Q: What is the target, and where does the binder sit?

A: It is an OmpA family protein from Weeksellaceae, possibly a single domain. The binder, a nanobody, covers a helix and the neighbouring strands and loops. All structures and outcomes here come from computation, with no experimental measurement.

Q: The target sequence is: IKGMNSAKQYLVIGATDTRGSASYNKKLSQRRADAVVKYLVNKGVSTSMLVAEGRGKNDLKYPECDPATKCPEWKNEANRRVYFSEK

The starting nanobody, numbered sequentially, is: EVQLVESGGGLVQPGGSLRLSCAASGSIFGFAFMAWYRQAPGKGRELVAGILRGGPPVYADSVKGRFTISRDNAKNTLYLQMNSLRPEDTAVYYCAFIEFDIEQDRPEDYWGQGTLVTVSS

A model of the two together, with the target as the first chain:
Amino acid sequence: IKGMNSAKQYLVIGATDTRGSASYNKKLSQRRADAVVKYLVNKGVSTSMLVAEGRGKNDLKYPECDPATKCPEWKNEANRRVYFSEK
Amino acid sequence: EVQLVESGGGLVQPGGSLRLSCAASGSIFGFAFMAWYRQAPGKGRELVAGILRGGPPVYADSVKGRFTISRDNAKNTLYLQMNSLRPEDTAVYYCAFIEFDIEQDRPEDYWGQGTLVTVSS
Repeated sequence: IKGMNSAKQYLVIGATDTRGSASYNKKLSQRRADAVVKYLVNKGVSTSMLVAEGRGKNDLKYPECDPATKCPEWKNEANRRVYFSEK
Repeated sequence: EVQLVESGGGLVQPGGSLRLSCAASGSIFGFAFMAWYRQAPGKGRELVAGILRGGPPVYADSVKGRFTISRDNAKNTLYLQMNSLRPEDTAVYYCAFIEFDIEQDRPEDYWGQGTLVTVSS
């Protein structure tokens, strides 16, 4: 019988600004999310609790920043993030 | 550099309660993961409870329903309320604060000195 906490999962979501190709950014954001998961697992968080997901440039906090040259750097910096969400 | 100081450990009988505190020298708001770990004699360090930024608390199966992690951002303090203590909870308890610098691909962690909890009749 499984414990109740083992059913709950959290996404570790990587996102980029719009510089570079979609393929490049998908891979970059996935690598960053994977690295965060790997580190947290090394620190004892269960692998079953975390799912890494790179979203590349398809998860902009400031969607008006496509292309990135339309925006000040602080908005592009905010688009470059790794964050957590309940699945 | 953030300095972490644990307190609240001690000797307690089985079934008793203790509240651990981890006082930080600076703001705790931005850390990605804030957690309590413990290390019993002859064993490795294990995660007890943690708070993911933007997520709910997480707990080791062995402490669910008995321990509660919480934080007070105004006091820059992380807490662990430990109820229904058992002899197997005997360990040195450490708080740890972890951040990720994604632009430098570098995790950084900060650890307290530890506080001893002994559960014995």

Is changing its tyrosine 59 to glutamine and aspartate 109 to tyrosine expected to increase affinity?

A: No, a decrease is expected, so the start remains the incumbent, the best design so far. Tyr59 has no steady contact, but Asp109 hydrogen-bonds to target Tyr39 and forms a salt bridge with Lys43. Losing that charge pair may matter, though the variant cannot be placed reliably.

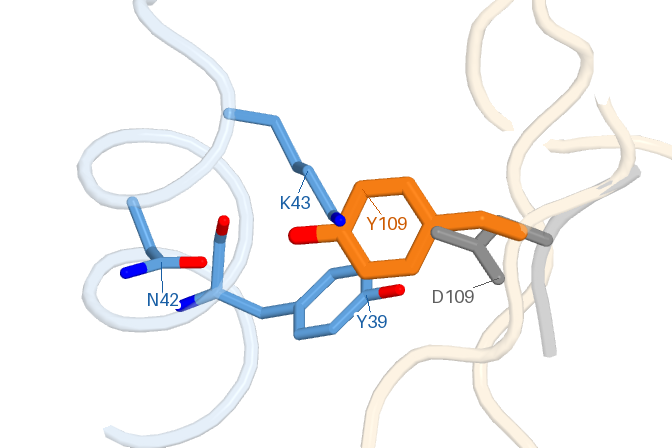
Aspartate 109 to tyrosine, overlaid on the earlier pose near Tyr39 and Lys43, with the old side chain gray, the new orange and target residues blue. Here and below, any dashes link polar atoms that lie close in one sampled model; the text counts only contacts that most of the models share.

Q: Phenylalanine 33 to glycine and aspartate 105 to glutamine: good or bad for binding?

A: Bad; predicted binding drops, and the pose is uncertain. Asp105 only grazes target Arg32, whereas Phe33 rests on target Leu40 and Val45. Glycine presumably leaves that hydrophobic patch uncovered.

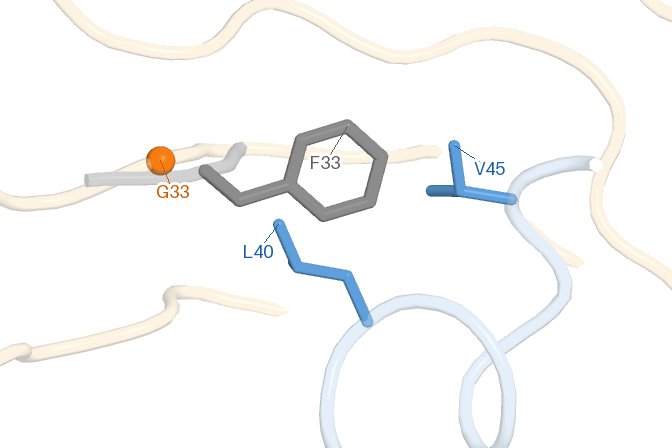
Phenylalanine 33 to glycine, overlaid on the earlier pose near target Leu40 and Val45.

Q: Would proline 56 to histidine with phenylalanine 100 to asparagine bind better or worse?

A: Worse, by prediction, again without a dependable pose. Pro56 lies against target Tyr10, and Phe100 against target Val36, Tyr39 and Leu40, a greasy surface that probably suits polar asparagine poorly.

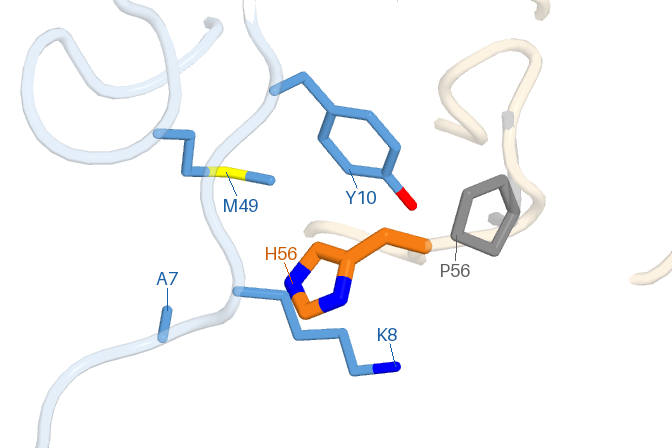
Proline 56 to histidine, near target Tyr10 and Met49.

Q: Do isoleucine 102 to valine and proline 107 to phenylalanine make a stronger binder or a weaker one?

A: A much stronger one is predicted, and it becomes the incumbent. In CDR3, Phe107 spans target Ala35, Val36 and Tyr39, where proline reaches only Tyr39. Val102 keeps isoleucine's contact with target Arg81, trades Val82 for Arg32 and Arg80, and makes a backbone hydrogen bond to Arg32. Binder Phe100 picks up Val82. Fuller coverage of the helix plausibly helps, but the changes share the credit.

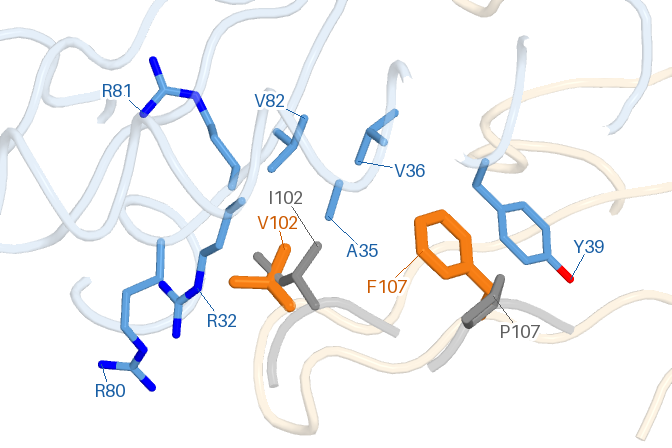
Isoleucine 102 to valine and proline 107 to phenylalanine, with target Arg32, Val36, Tyr39 and Arg80.

Q: Should glycine 55 to serine, tyrosine 59 to phenylalanine and glutamate 103 to tyrosine increase affinity?

A: No, a large decrease is expected. Ser55 gains target Tyr10 while binder Pro56 loses it, and Phe59 holds no steady contact. Tyr103 lies against target Glu77 and Arg80 but forfeits glutamate's salt bridge to Arg80, a likely cost. Binder Val102 also leaves Arg80 and Arg81.

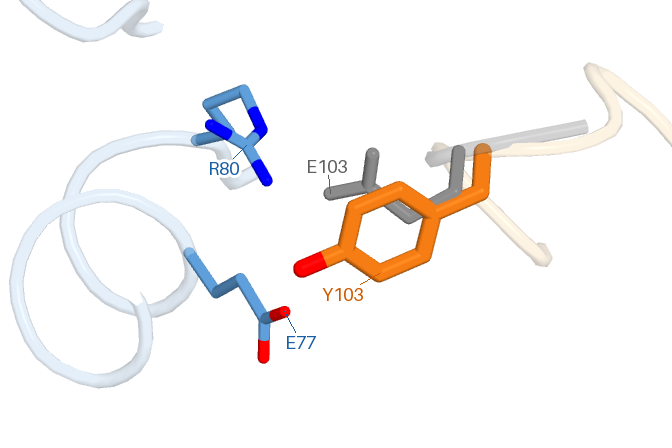
Glutamate 103 to tyrosine, beside target Glu77 and Arg80.

Q: Valine 58 to phenylalanine, valine 102 to glutamate and phenylalanine 107 to methionine: good or bad?

A: Bad; modelled binding falls. Phe58 trades target Met4 for Val45. Glu102 hydrogen-bonds to the backbone of target Val82 but gives up Arg32, and Met107 misses target Ala35. A looser hold on the helix may be responsible.

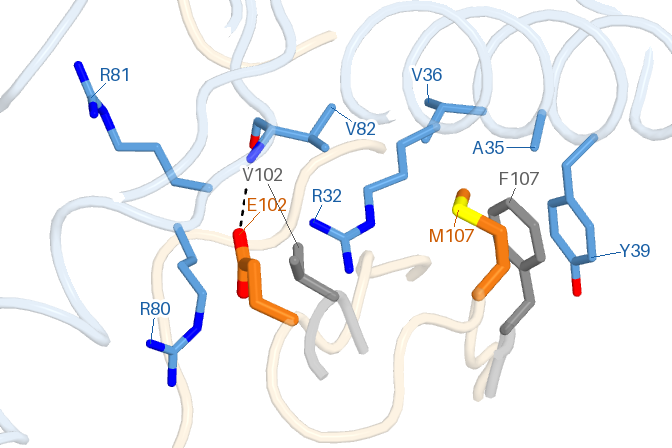
Valine 102 to glutamate and phenylalanine 107 to methionine, with target Arg32, Ala35, Tyr39 and Val82.

Q: Would leucine 52 to valine, arginine 53 to tryptophan and phenylalanine 107 to tryptophan bind better or worse?

A: Far worse, the prediction says, with no trustworthy pose. In the incumbent, Leu52 meets target Phe84, Arg53 skims it, and Phe107 fits against the helix. Valine may be too short, or the tryptophans too bulky.

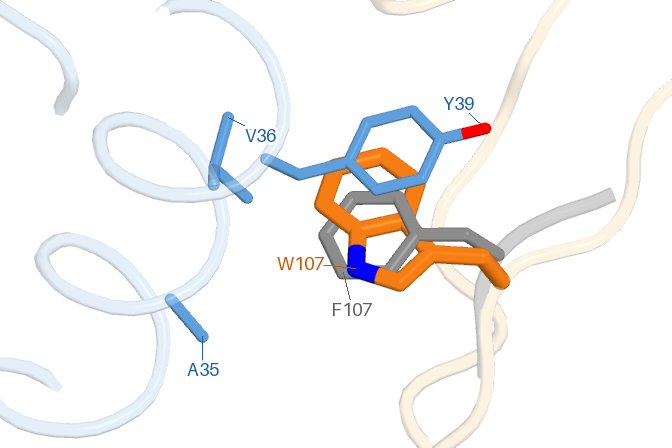
Phenylalanine 107 to tryptophan, near target Ala35, Val36 and Tyr39.

Q: Phenylalanine 33 to leucine with valine 102 to aspartate: stronger or weaker?

A: Weaker, as modelled. Leu33 keeps target Leu40 but loses Val45, which binder Leu47 picks up. Asp102 retains the backbone bond to target Arg32 and adds a hydrogen bond to Val82, yet stops packing against Arg32 and Arg80. Despite the nearby arginines, it forms no salt bridge.

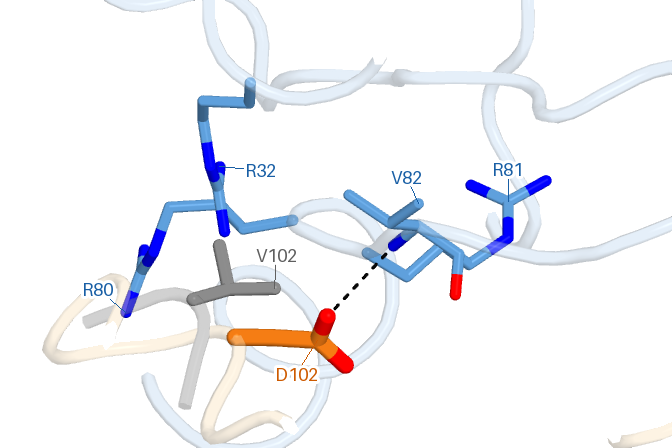
Valine 102 to aspartate, with target Arg32, Arg80, Arg81 and Val82.

Q: Are alanine 32 to methionine and isoleucine 98 to proline expected to raise affinity?

A: No, a steep fall is expected. Met32, like alanine, reaches only target Phe84. Pro98 keeps target Tyr39 but loses Lys43, the pose shifts, and binder Tyr37 loses its hydrogen bond to the Lys43 backbone. Proline may distort the base of CDR3.

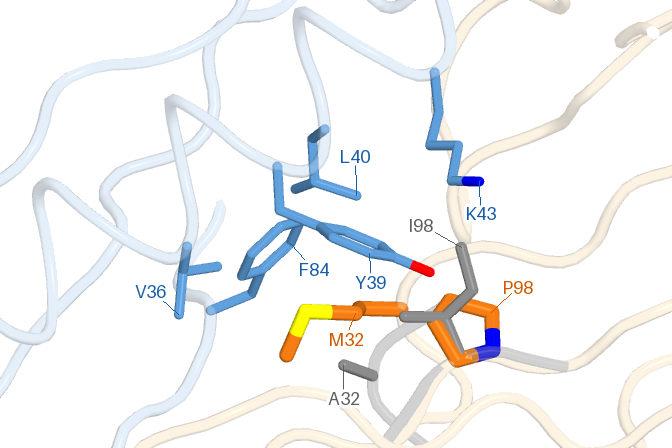
Alanine 32 to methionine and isoleucine 98 to proline, with target Tyr39, Lys43 and Phe84.

Q: Phenylalanine 100 to valine and phenylalanine 107 to glutamate: good or bad?

A: Very bad; predicted binding drops sharply. Val100 keeps target Val36 but loses Arg32 and Val82, while Glu107 keeps Tyr39 but loses Ala35 and Val36. Removing both rings probably exposes much of this nonpolar face.

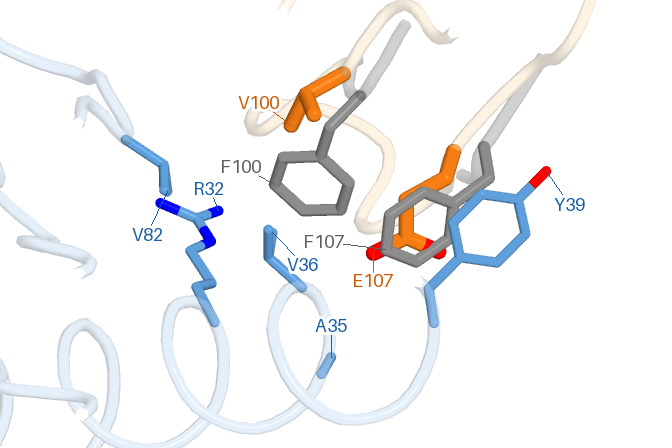
Phenylalanine 100 to valine and phenylalanine 107 to glutamate, with target Val36, Tyr39 and Val82.

Q: Would alanine 32 to leucine with arginine 53 to serine bind better or worse?

A: Better, by prediction, making this the incumbent. In CDR1, Leu32 adds target Val36 and Leu40 to alanine's Phe84 contact, apparently filling hydrophobic space between helix and strand. Ser53 settles against Phe84, which arginine only brushes. Either change could contribute.

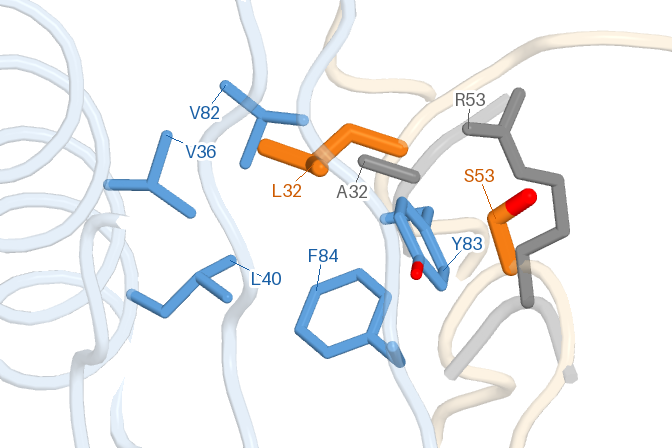
Alanine 32 to leucine and arginine 53 to serine, with target Val36, Leu40 and Phe84.

Q: Valine 58 to isoleucine with aspartate 105 to asparagine: stronger or weaker?

A: Neither; predicted binding is about equal, and the incumbent stays. Ile58 adds target Tyr10 and Val45 to Met49, and binder Ser53 gains a backbone hydrogen bond with Phe84. Asn105, however, loses the salt bridge that Asp105 now makes with target Arg32. These effects may cancel.

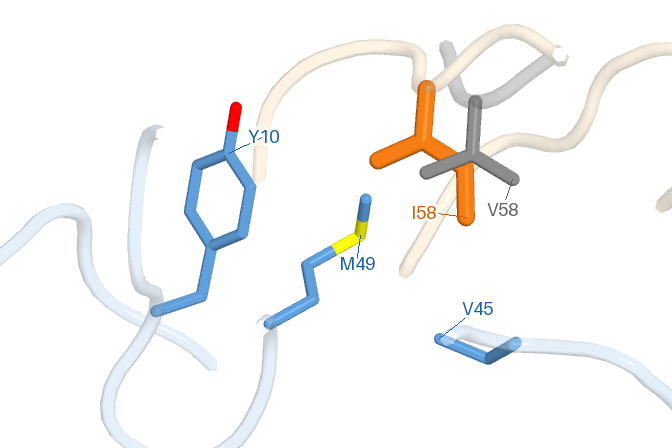
Valine 58 to isoleucine, with target Tyr10, Val45 and Met49.

Q: Should isoleucine 98 to tryptophan with aspartate 105 to asparagine increase affinity?

A: No, a large decrease is expected. Trp98 keeps target Tyr39 and Lys43 and adds a hydrogen bond to Tyr39, but the pose moves and binder Leu32 loses Leu40. Asn105 again gives up the Arg32 salt bridge. Since the previous round tolerates that, tryptophan's bulk is the likelier cause.

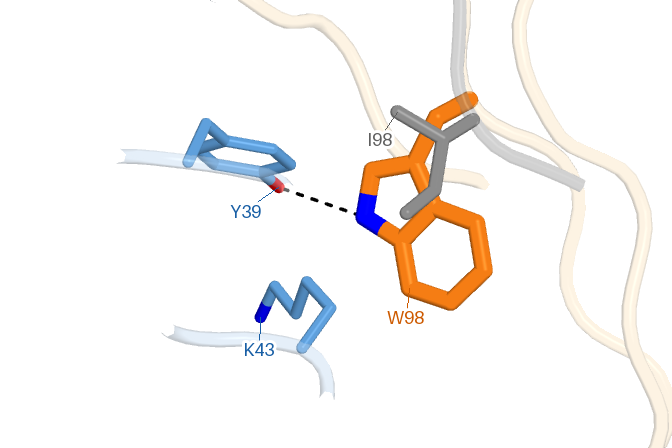
Isoleucine 98 to tryptophan, beside target Tyr39 and Lys43.

Q: Leucine 32 to isoleucine, valine 102 to isoleucine and phenylalanine 107 to proline: good or bad?

A: Bad; computed binding falls steeply. Ile32 misses target Leu40, Ile102 lacks the backbone bond to target Arg32, and binder Glu103 loses its salt bridge to Arg80. Pro107 touches the same residues as phenylalanine, though presumably with less surface.

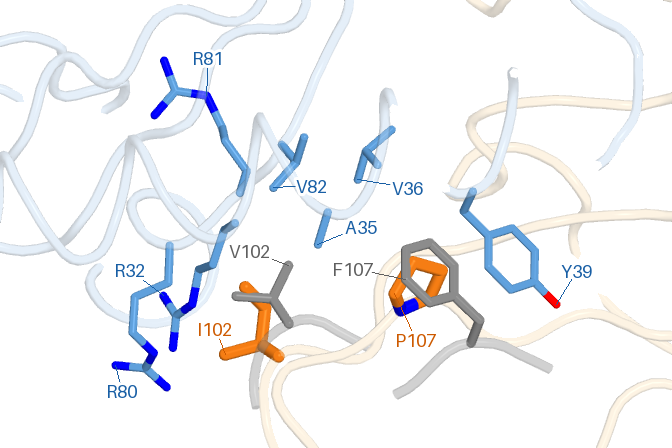
Valine 102 to isoleucine and phenylalanine 107 to proline, with target Arg32, Tyr39 and Arg80.

Q: Would glycine 54 to asparagine, proline 56 to glycine and valine 58 to alanine bind better or worse?

A: Better, as predicted, so all three carry forward. In CDR2, Asn54 lies against target Tyr10 and Phe84, where glycine only grazes Phe84. Gly56 largely releases Tyr10, binder Leu52 gains it, and Ala58 keeps target Met49. The loop may settle more comfortably against the strands.

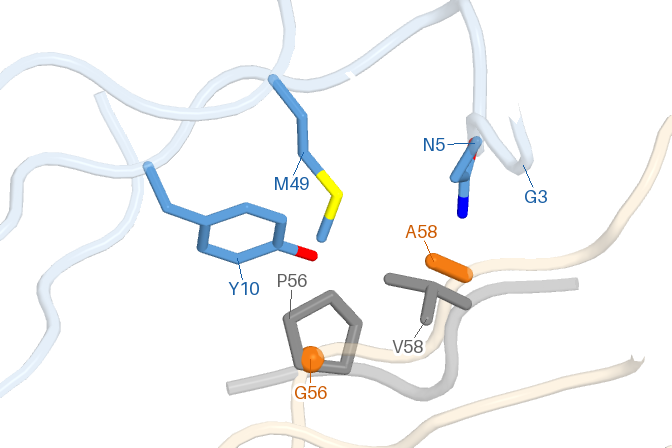
Valine 58 to alanine and proline 56 to glycine, near target Tyr10 and Met49.

Q: Leucine 32 to isoleucine, serine 53 to tyrosine and phenylalanine 107 to leucine: stronger or weaker?

A: Much weaker, by prediction. Ile32 loses target Val36 and Leu40, suggesting again that its shape fits less well. Tyr53 adds target Tyr83, but binder Asn54 loses Phe84. Leu107 keeps phenylalanine's partners, while binder Val102 stops packing against Arg32.

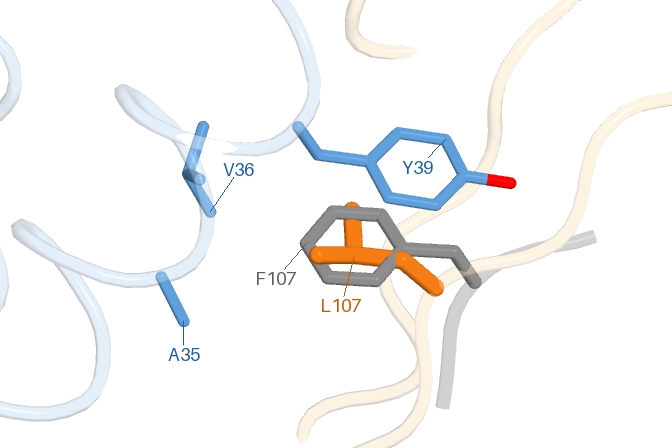
Phenylalanine 107 to leucine, with target Ala35, Val36 and Tyr39.

Q: Which design is best overall?

A: The incumbent from round 15, with a confident modelled interface and far stronger predicted binding than the start. It carries Leu32, Ser53, Asn54, Gly56, Ala58, Val102 and Phe107: EVQLVESGGGLVQPGGSLRLSCAASGSIFGFLFMAWYRQAPGKGRELVAGILSNGGPAYADSVKGRFTISRDNAKNTLYLQMNSLRPEDTAVYYCAFIEFDVEQDRFEDYWGQGTLVTVSS

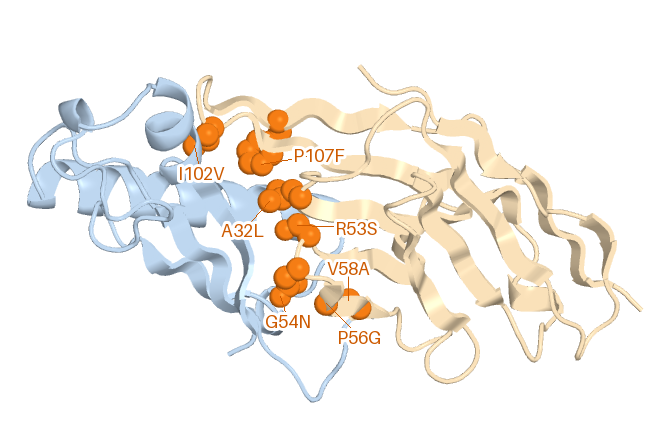
The final complex, target pale blue and binder pale orange, with changed side chains as orange spheres.

Q: What does this target want from a binder?

A: The predictions favor a close-fitting hydrophobic centre, although every round combines changes, so individual roles are inferred. Binder Phe100 and Phe107 cover the helix around target Val36, Leu32 bridges it to Phe84, and Phe33 covers Leu40 and Val45. Medium-sized Ile98 suits target Tyr39 and Lys43, while compact Val102 fits by Arg32. In CDR2, Leu52 and small neighbours suit target Tyr10 and Phe84.

Around the edge, binder Glu103, Asp105 and Asp109 pair with target Arg80, Arg32 and Lys43 respectively, with Asp105 seemingly the most negotiable. The predictions disfavor replacing the three phenylalanines, placing acids at 102, isoleucine at 32, large rings at 53, and proline or tryptophan at 98.